# Substitution problems for a nanobody against a Crinkler effector N-terminal domain

The target is a Crinkler effector protein N-terminal domain-containing protein from the fungus Suillus, and the binder is a nanobody. Residues are numbered sequentially along each chain as shown.

Target sequence: MSGPLRLKLNCIVLGDNPRRIFPVDIEQTEIVGDLKEVIKDKKRPEFDHVATDRLELWKVDLPIDEMIEHNLNNLTLDPTKSLSPVDEIVEIFPNAPPRKYLHIIVQCPPAVSSGPLHLKLNCIVFGDDPRHIFPVDVERTKTVGDLKNVIKVAKKPEFDHVAADRLDLWKVSDLMPTVEC

Starting nanobody, the first reference: EVQLQASGGGLVQAGGSLRLSCAASGRSISTYAMAWFRQAPGKEREFVTAINGDGSSTSYTDSVKGRFTISRDNAKNTVYLEMNSLKPEDTAVYYCATDEYGYYDRLEDEEDYDYWGQGTQVTVSS

Computed backbone of the complex, before any changes:
Amino acid sequence: MSGPLRLKLNCIVLGDNPRRIFPVDIEQTEIVGDLKEVIKDKKRPEFDHVATDRLELWKVDLPIDEMIEHNLNNLTLDPTKSLSPVDEIVEIFPNAPPRKYLHIIVQCPPAVSSGPLHLKLNCIVFGDDPRHIFPVDVERTKTVGDLKNVIKVAKKPEFDHVAADRLDLWKVSDLMPTVEC
Amino acid sequence: EVQLQASGGGLVQAGGSLRLSCAASGRSISTYAMAWFRQAPGKEREFVTAINGDGSSTSYTDSVKGRFTISRDNAKNTVYLEMNSLKPEDTAVYYCATDEYGYYDRLEDEEDYDYWGQGTQVTVSS
């Protein structure tokens, strides 16, 4: 019989190994914000110091089989398609998803800089290894052009032959699994 | 193919202790989730406890917390269930189980386990 009120969703924290896939239970009538709370509770104490709304979730559809590690390593997450906290679970999973699939990727952004006038942004060069994320500290009042200059300095000498105004910046979800989340 | 052999069951008085063993053959258990389930007469099989592949995480059903302890000895390729303060409601056939690929943490649903032992009977008299 299709259409159960309660779903089992298999989740993993971004960049974790496959032995860390964990199931959570959620009702279809709940919202993504509720799912974030359930995930946080399931992973206690890992996220105890992180506000629930800082967790970012993505829907995925990956079989949990001998290829899972390969498929996770080749996974590309679209930062514009993270789940909205107000979406109902039934809109995302109208039917019970297949068992033995990974359904949700969880990401917790890193802590911002401690100064209220400063931001610590985690940056990556497009296409680079995720382990090469580098932090950039910038005042909140600075322009995008100022940020480009700070990035160029932070990555010296990689961009020494490129004028700062020729750098293209994209806002990306910037949390890595090893961050204090 | 992995084969699981559960042993250590028997008759024990309420308040007593037993240690169950689940010996595995055909593969190393060192990276796989291992679990114990039990089935009392006339009831559905229920989750008791699980330990993840690296041994860093365990879970227990509420009725056994503080009384039962799961552990693993990878050198002997064996998982144990230490049962203390046993109650008549713990009377059941106890089954050990493991999954095909070793990818789960805190796996409590029996449908996600692929390989099962034949079970060992535990009877707790009052």

Nothing here has been checked at the bench: the structures and the effects alike are computed predictions.

## 1. R106N

Problem: In CDR3 of the nanobody, Arg106 becomes asparagine. How does the variant compare with the reference?

Solution: The substitution is predicted to be harmful, and the reference stays as it is. In the reference, the side chain of Arg106 hydrogen-bonds to the backbone of the target's Lys42. The model gives Asn106 no reliable placement. A likely reason is size: asparagine is polar too, but much shorter than arginine, so it may not replace that contact.

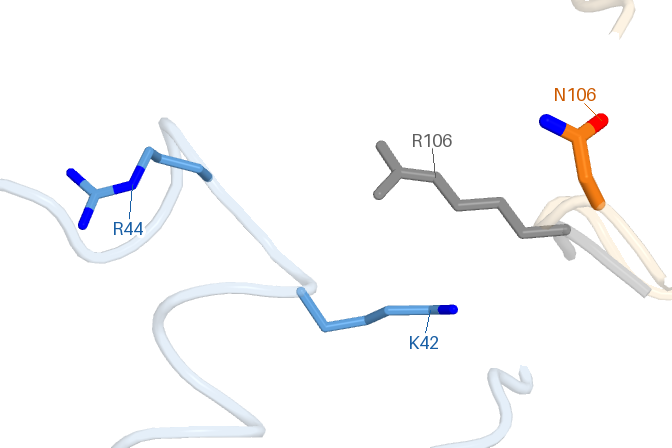
R106N with the target's Lys42 and Arg44; the old side chain is gray, the new one orange and the target's residues blue. The close-ups each come from a single predicted structure, whose polar contacts are dashed; the text follows the consensus of the predictions, so the two can differ.

## 2. G102N

Problem: Gly102, also in CDR3, is replaced by asparagine. What does a polar side chain do here?

Solution: Predicted binding is reduced, so Gly102 is kept. The glycine makes only slight contact with the target's Arg19, and Asn102 cannot be placed with confidence. So little contact is lost that the contacts alone do not account for the result. One inference is that the site has little room for any side chain.

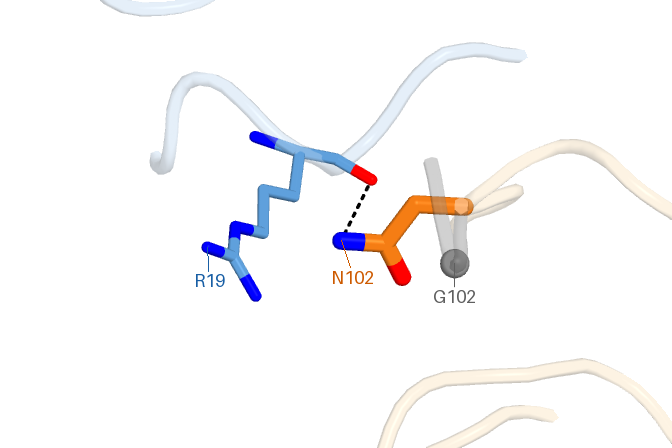
G102N, drawn with Arg19 of the target.

## 3. T31V

Problem: Thr31 lies in CDR1. Valine is about the same size but lacks the hydroxyl. Does the exchange matter?

Solution: Predicted binding is essentially unchanged, and the reference keeps its threonine. Thr31 only grazes the target's Arg19, whereas Val31 packs against it. Elsewhere, the binder's Arg106 now packs against Lys42 of the target. These extra contacts bring no predicted gain, which is a reminder that a longer contact list is not in itself a better design.

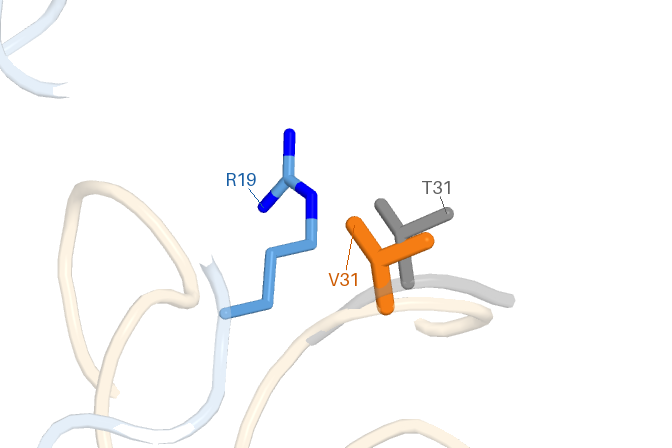
T31V beside the target's Arg19.

## 4. L107V

Problem: Leu107 in CDR3 is trimmed to valine, a smaller hydrophobic residue. What follows?

Solution: The predicted effect is positive, and L107V is carried forward into the new reference. Leu107 has no lasting contact with the target, while Val107 packs against Pro23, a reasonable pairing of two nonpolar groups. The variant also brings the binder's Arg106 close to the target's Lys43, where like charges should repel, but the prediction improves despite this.

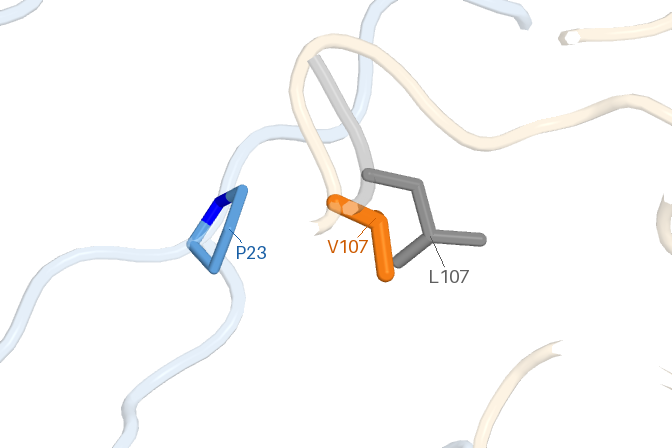
L107V, shown with Pro23 of the target.

## 5. Y103F

Problem: Tyr103 of CDR3 loses its hydroxyl and becomes phenylalanine. Is the aromatic ring enough?

Solution: Not according to the model: the substitution is predicted to be harmful, and the reference stands. Tyr103 packs on the target's Pro18, Arg19, Ile64, Ile68 and Glu69, and its backbone pairs with that of Ile21. Phe103 keeps all of this except the contact with Glu69. The likely cost is therefore the polar hydroxyl, which suits a neighborhood that includes a charged residue.

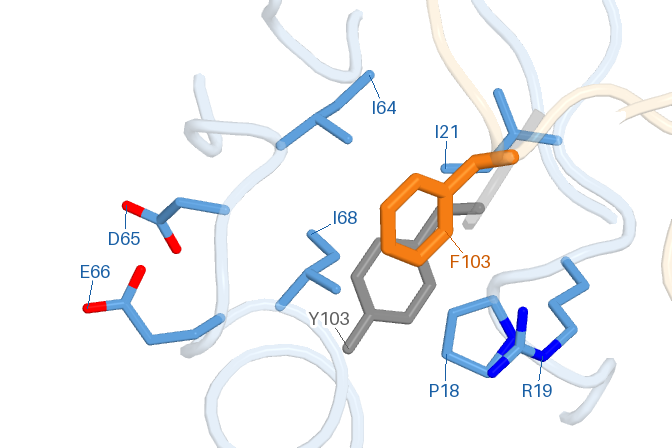
Y103F among the target's Pro18, Arg19, Ile21, Ile64, Asp65, Glu66 and Ile68.

## 6. G102E

Problem: Position 102 now receives glutamate, an acid, with basic target residues nearby. Does the charge help?

Solution: This variant is predicted to be strongly harmful, and Gly102 remains. In the reference, the backbone of Gly102 hydrogen-bonds to the target's Arg19, whereas Glu102 has no dependable position. An acid near an arginine looks attractive on charge alone, so the more probable problem is again the bulk of a side chain where glycine has none.

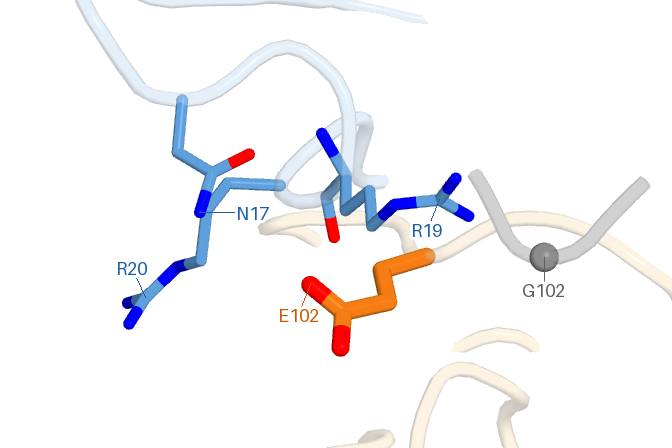
G102E, laid onto the earlier design's pose, with the target's Asn17, Arg19 and Arg20.

## 7. Y103F with D114N

Problem: Two CDR3 substitutions are made together: Y103F, and D114N, which removes a negative charge. What is the combined effect?

Solution: Predicted binding is greatly reduced, and neither change is kept. Tyr103 makes the packing and backbone contacts described in problem 5, while Asp114 forms a salt bridge with the target's Lys100. Neither new residue is placed reliably. Asparagine is neutral and cannot form that salt bridge, a plausible part of the loss, but D114N is never seen alone and its share stays unknown.

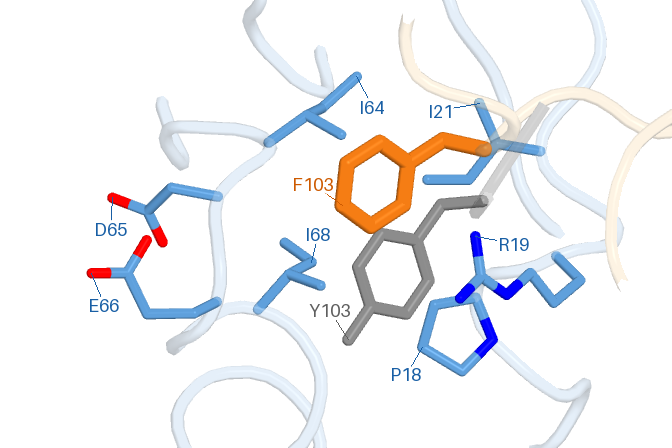
Y103F in the double variant, with the target's Pro18, Arg19, Ile21, Ile64, Asp65, Glu66 and Ile68.

## 8. G53W

Problem: Gly53 in CDR2 is replaced by tryptophan, the largest aromatic residue. Is there a use for it?

Solution: The substitution is predicted to be helpful, and G53W joins the reference. Gly53 has no steady contact with the target, while Trp53 packs on Arg19. A broad aromatic ring against an arginine side chain is a favorable pairing and probably contributes. Tyr103 of the binder also gains a hydrogen bond to the target's Glu69, while the binder's Asp105 gives up its salt bridge with Arg20.

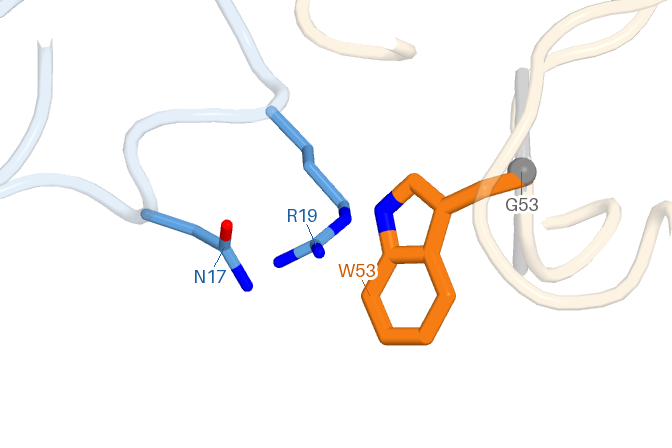
G53W with Asn17 and Arg19 of the target.

## 9. S28T with Y101V

Problem: Ser28 in CDR1 becomes threonine, and Tyr101 in CDR3 becomes valine. How does the pair fare?

Solution: Predicted binding is improved, and both substitutions are carried forward. Residue 28 has no steady target contact before or after. Tyr101 packs on the target's Asp65 and Glu66 and hydrogen-bonds to Glu66; Val101 packs on Arg99 instead, and the whole pose shifts. With the shift, the binder's Trp53 hydrogen-bonds to the backbone of Arg19, Glu100 forms a salt bridge with Arg99, and Tyr104 hydrogen-bonds to Asn10. Lost are the packing of Thr31 on Arg19 and both contacts of Tyr103 with Glu69. The gain belongs to the pair, since nothing here separates the two.

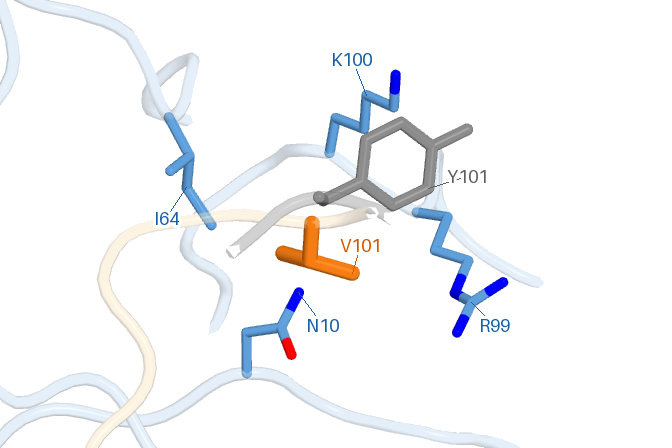
Y101V, the old binder laid onto the new pose, with the target's Asn10, Ile64, Arg99 and Lys100.

## 10. D54E

Problem: In CDR2, Asp54 is lengthened to glutamate with its charge unchanged. Is so small a change harmless?

Solution: It is predicted to be strongly harmful, and Asp54 stays. Neither residue touches the target steadily, so the cause is not visible at position 54 itself. Elsewhere, the binder loses two salt bridges, Glu100 with Arg99 and Asp112 with Lys42, although Asp112 also escapes the like charge of the target's Asp25. Losing the two attractions fits the decline but does not show how residue 54 brings it about.

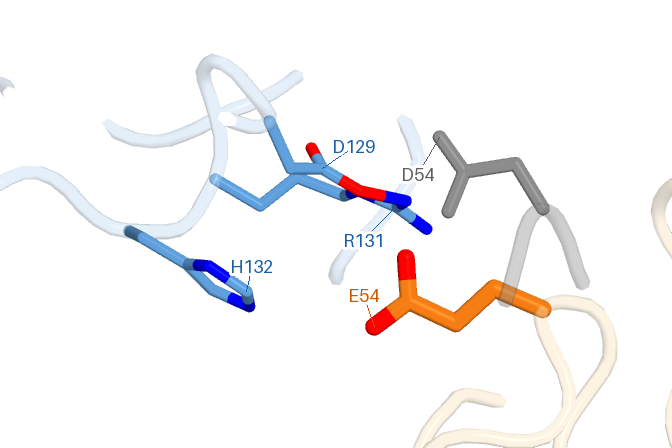
D54E, drawn with the target's Asp129, Arg131 and His132.

## 11. G102A with Y103I

Problem: Neighboring CDR3 residues change together: Gly102 to alanine, the smallest step up, and Tyr103 to isoleucine. Can the loop accept both?

Solution: The predicted effect is strongly negative, and the reference is retained. Gly102 lightly touches the target's Ile21 and Ile64. Tyr103 packs on Arg19, Ile64 and Asp65, with a backbone hydrogen bond to Ile21. Neither Ala102 nor Ile103 has a trustworthy position. Isoleucine is hydrophobic but has neither ring nor hydroxyl, which may hurt; how much is due to alanine cannot be told.

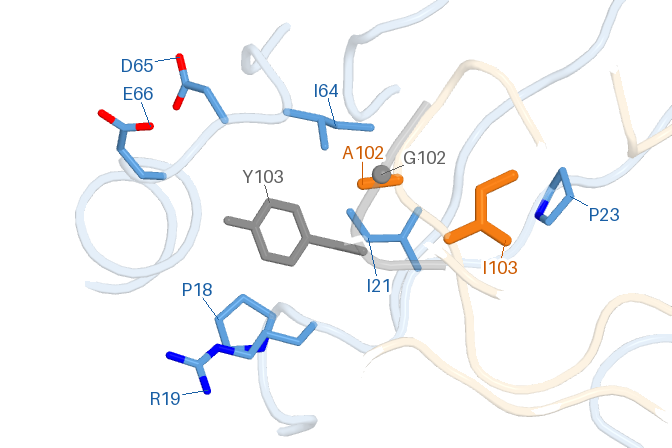
Y103I and G102A, laid onto the earlier design's pose, with the target's Pro18, Arg19, Ile21, Pro23, Ile64, Asp65 and Glu66.

## 12. V107L

Problem: Val107 is turned back into leucine, now alongside Trp53, Thr28 and Val101. Does the exchange from problem 4 still favor valine?

Solution: No. Predicted binding is improved, and Leu107 enters the reference. Both residues pack on the target's Pro23, and the variant even loses the salt bridge between the binder's Glu100 and Arg99, so the contacts do not explain the gain. The preference at position 107 evidently depends on the rest of the design, with a nonpolar side chain near Pro23 as the common thread.

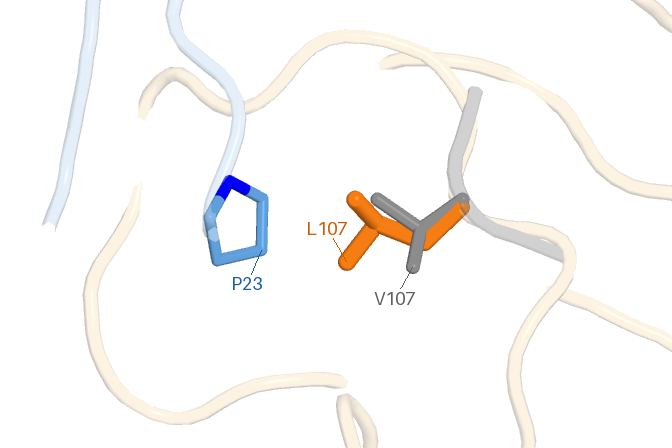
V107L, the old binder laid onto the new pose, with Pro23 of the target.

## 13. Y32H with D54E

Problem: Tyr32 in CDR1 becomes histidine while D54E is made again in CDR2. What does the pair do?

Solution: Predicted binding is reduced, and the reference holds. Residue 32 has no steady contact with the target either way. Asp54 lightly touches the target's Arg19, and Glu54 lightly touches Asn17 instead. Moving an acid from a basic residue to a neutral one is a plausible small loss, but the contacts do not settle the matter, and Y32H is not tested by itself.

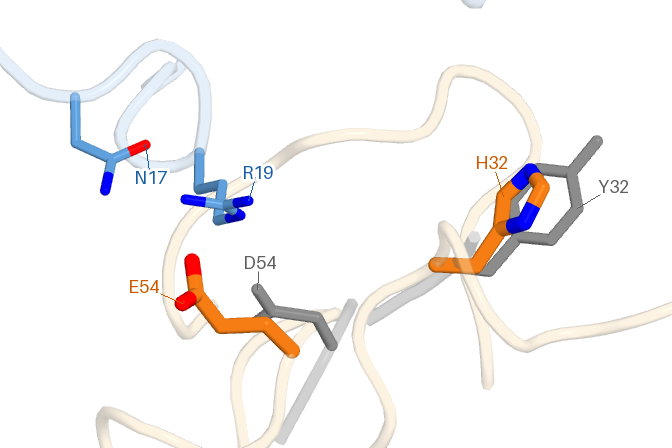
D54E and Y32H, with the target's Asn17 and Arg19.

## 14. D54E on the later reference

Problem: D54E is now made alone on the reference that carries Leu107. Is the verdict the same as in problem 10?

Solution: Yes, the substitution is again predicted to be strongly harmful, and Asp54 is kept. This is surprising from the contacts: Asp54 only brushes Arg19, while Glu54 forms a salt bridge with it, and the binder's Glu100 regains one with Arg99. The one listed loss is the packing of the binder's Tyr104 on the target's Phe22. That may matter, but the contacts leave the size of the drop unexplained.

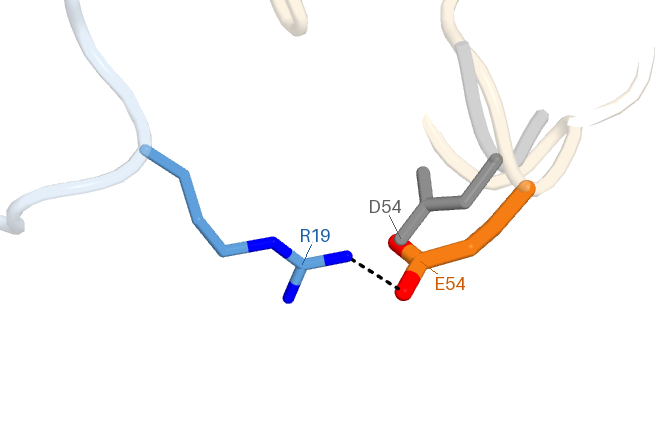
D54E, the old binder laid onto the new pose, beside the target's Arg19.

## 15. G102L

Problem: Position 102 is given leucine, a bulky hydrophobic residue, with the target's Ile64 close by. Does greasy suit greasy?

Solution: Predicted binding is greatly reduced, and Gly102 remains. The glycine makes only a light contact with Ile64, and Leu102 has no position the model trusts. Polar, acidic and hydrophobic side chains have now all failed here in single substitutions, which points to size rather than chemical character.

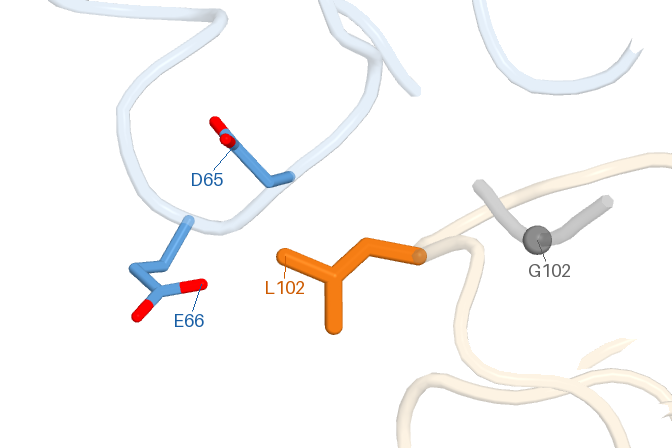
G102L with Asp65 and Glu66 of the target.

## 16. D105L with D114E

Problem: Two CDR3 acids change: Asp105 becomes leucine, and Asp114 becomes the longer acid glutamate. What is the result?

Solution: The pair is predicted to be strongly harmful, and the reference is unchanged. Asp105 packs on the target's Arg20 and shares a backbone hydrogen bond with Ile21, while Asp114 forms a salt bridge with Arg99. Neither replacement is placed confidently. Leucine drops a negative charge beside an arginine, a likely cost, whereas glutamate keeps its charge. The two effects are not separated.

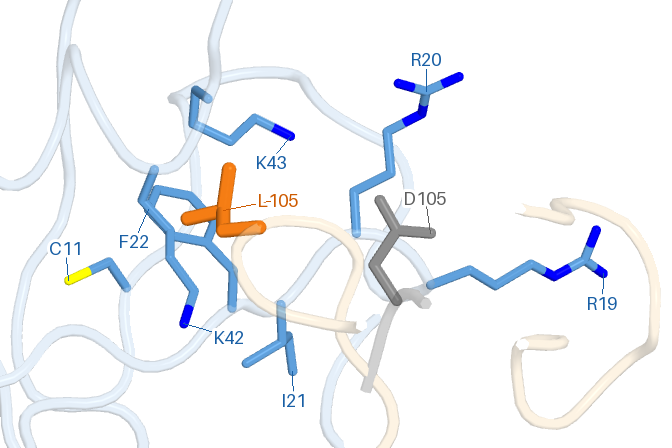
D105L, laid onto the earlier design's pose, with the target's Cys11, Arg19, Arg20, Ile21, Phe22, Lys42 and Lys43.

## 17. V101Y

Problem: Val101 is returned to the original tyrosine, with everything else in the reference kept. Is valine still worth having?

Solution: It is: V101Y is predicted to be strongly harmful, and Val101 stays. Val101 packs on the target's Ile64. Tyr101 returns to Asp65 and Glu66, with a hydrogen bond to Glu66, and the pose shifts again. Thr31 regains contacts with Arg19, but the binder's Glu100 no longer packs on Lys100 and Tyr104 loses its hydrogen bond to Asn10. A compact nonpolar residue suits Ile64, and the contacts lost elsewhere may add to the cost.

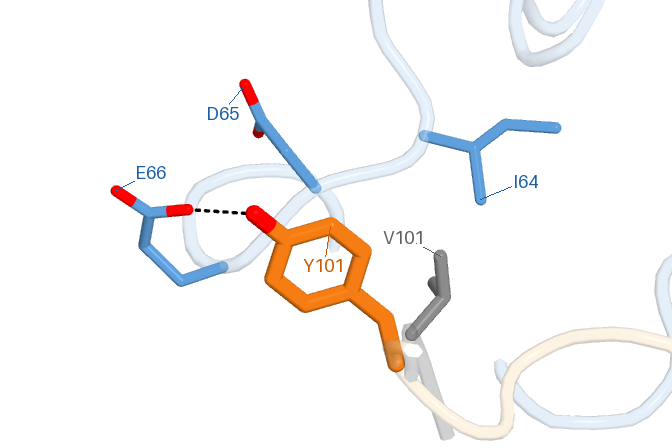
V101Y, the old binder laid onto the new pose, with the target's Ile64, Asp65 and Glu66.

## The final reference

The best prediction overall belongs to the reference reached in problem 12. It differs from the start by S28T, G53W and Y101V, with Leu107 restored, and its predicted improvement over the start is large.

Final sequence: EVQLQASGGGLVQAGGSLRLSCAASGRTISTYAMAWFRQAPGKEREFVTAINWDGSSTSYTDSVKGRFTISRDNAKNTVYLEMNSLKPEDTAVYYCATDEVGYYDRLEDEEDYDYWGQGTQVTVSS

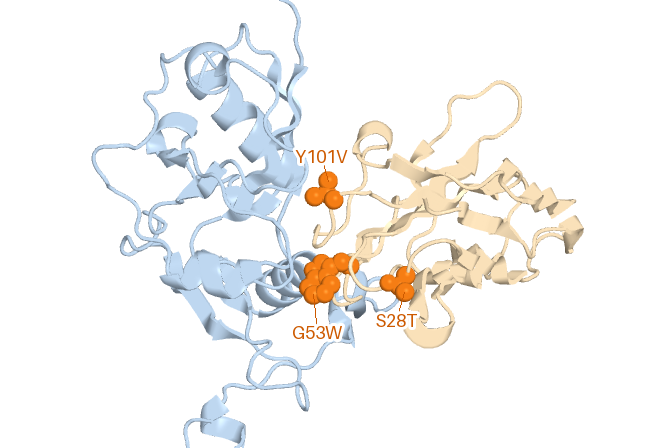
The whole final complex, with the target pale blue, the binder pale orange and the side chains that differ from the start as orange spheres.

## What this target wants from a binder

The predictions favor a CDR3 that presents nonpolar and aromatic groups to the target's Ile21, Pro23 and Ile64, flanked by acids that face its lysines and arginines.

Position 101 favors compact valine over tyrosine, at least in the final setting. Position 102 favors glycine: every single replacement is predicted to be harmful, and alanine appears only alongside Y103I. Position 103 favors tyrosine; phenylalanine alone is worse, and isoleucine fails in company with G102A. Position 107 favors a nonpolar residue against Pro23, with the choice between valine and leucine set by context. In CDR2, tryptophan at 53 is favored for its packing on Arg19.

In the final model, acids at 100, 109, 112 and 114 pair with the target's Lys8, Lys42, Arg99 and Lys100, and Asp105 packs on Arg20. Keeping these negative charges is sensible, though changes at 105 and 114 are seen only in pairs, and 100, 109 and 112 are never varied. Asp112 and Glu111 also sit near the target's Asp25, so further acid there could be unwelcome.

What the predictions advise against is any side chain at 102, loss of the Tyr103 hydroxyl, and glutamate at 54, even where it gains a salt bridge. Arg106 is better than asparagine in the starting design, but has no listed contact in the final one. The part played by S28T remains open.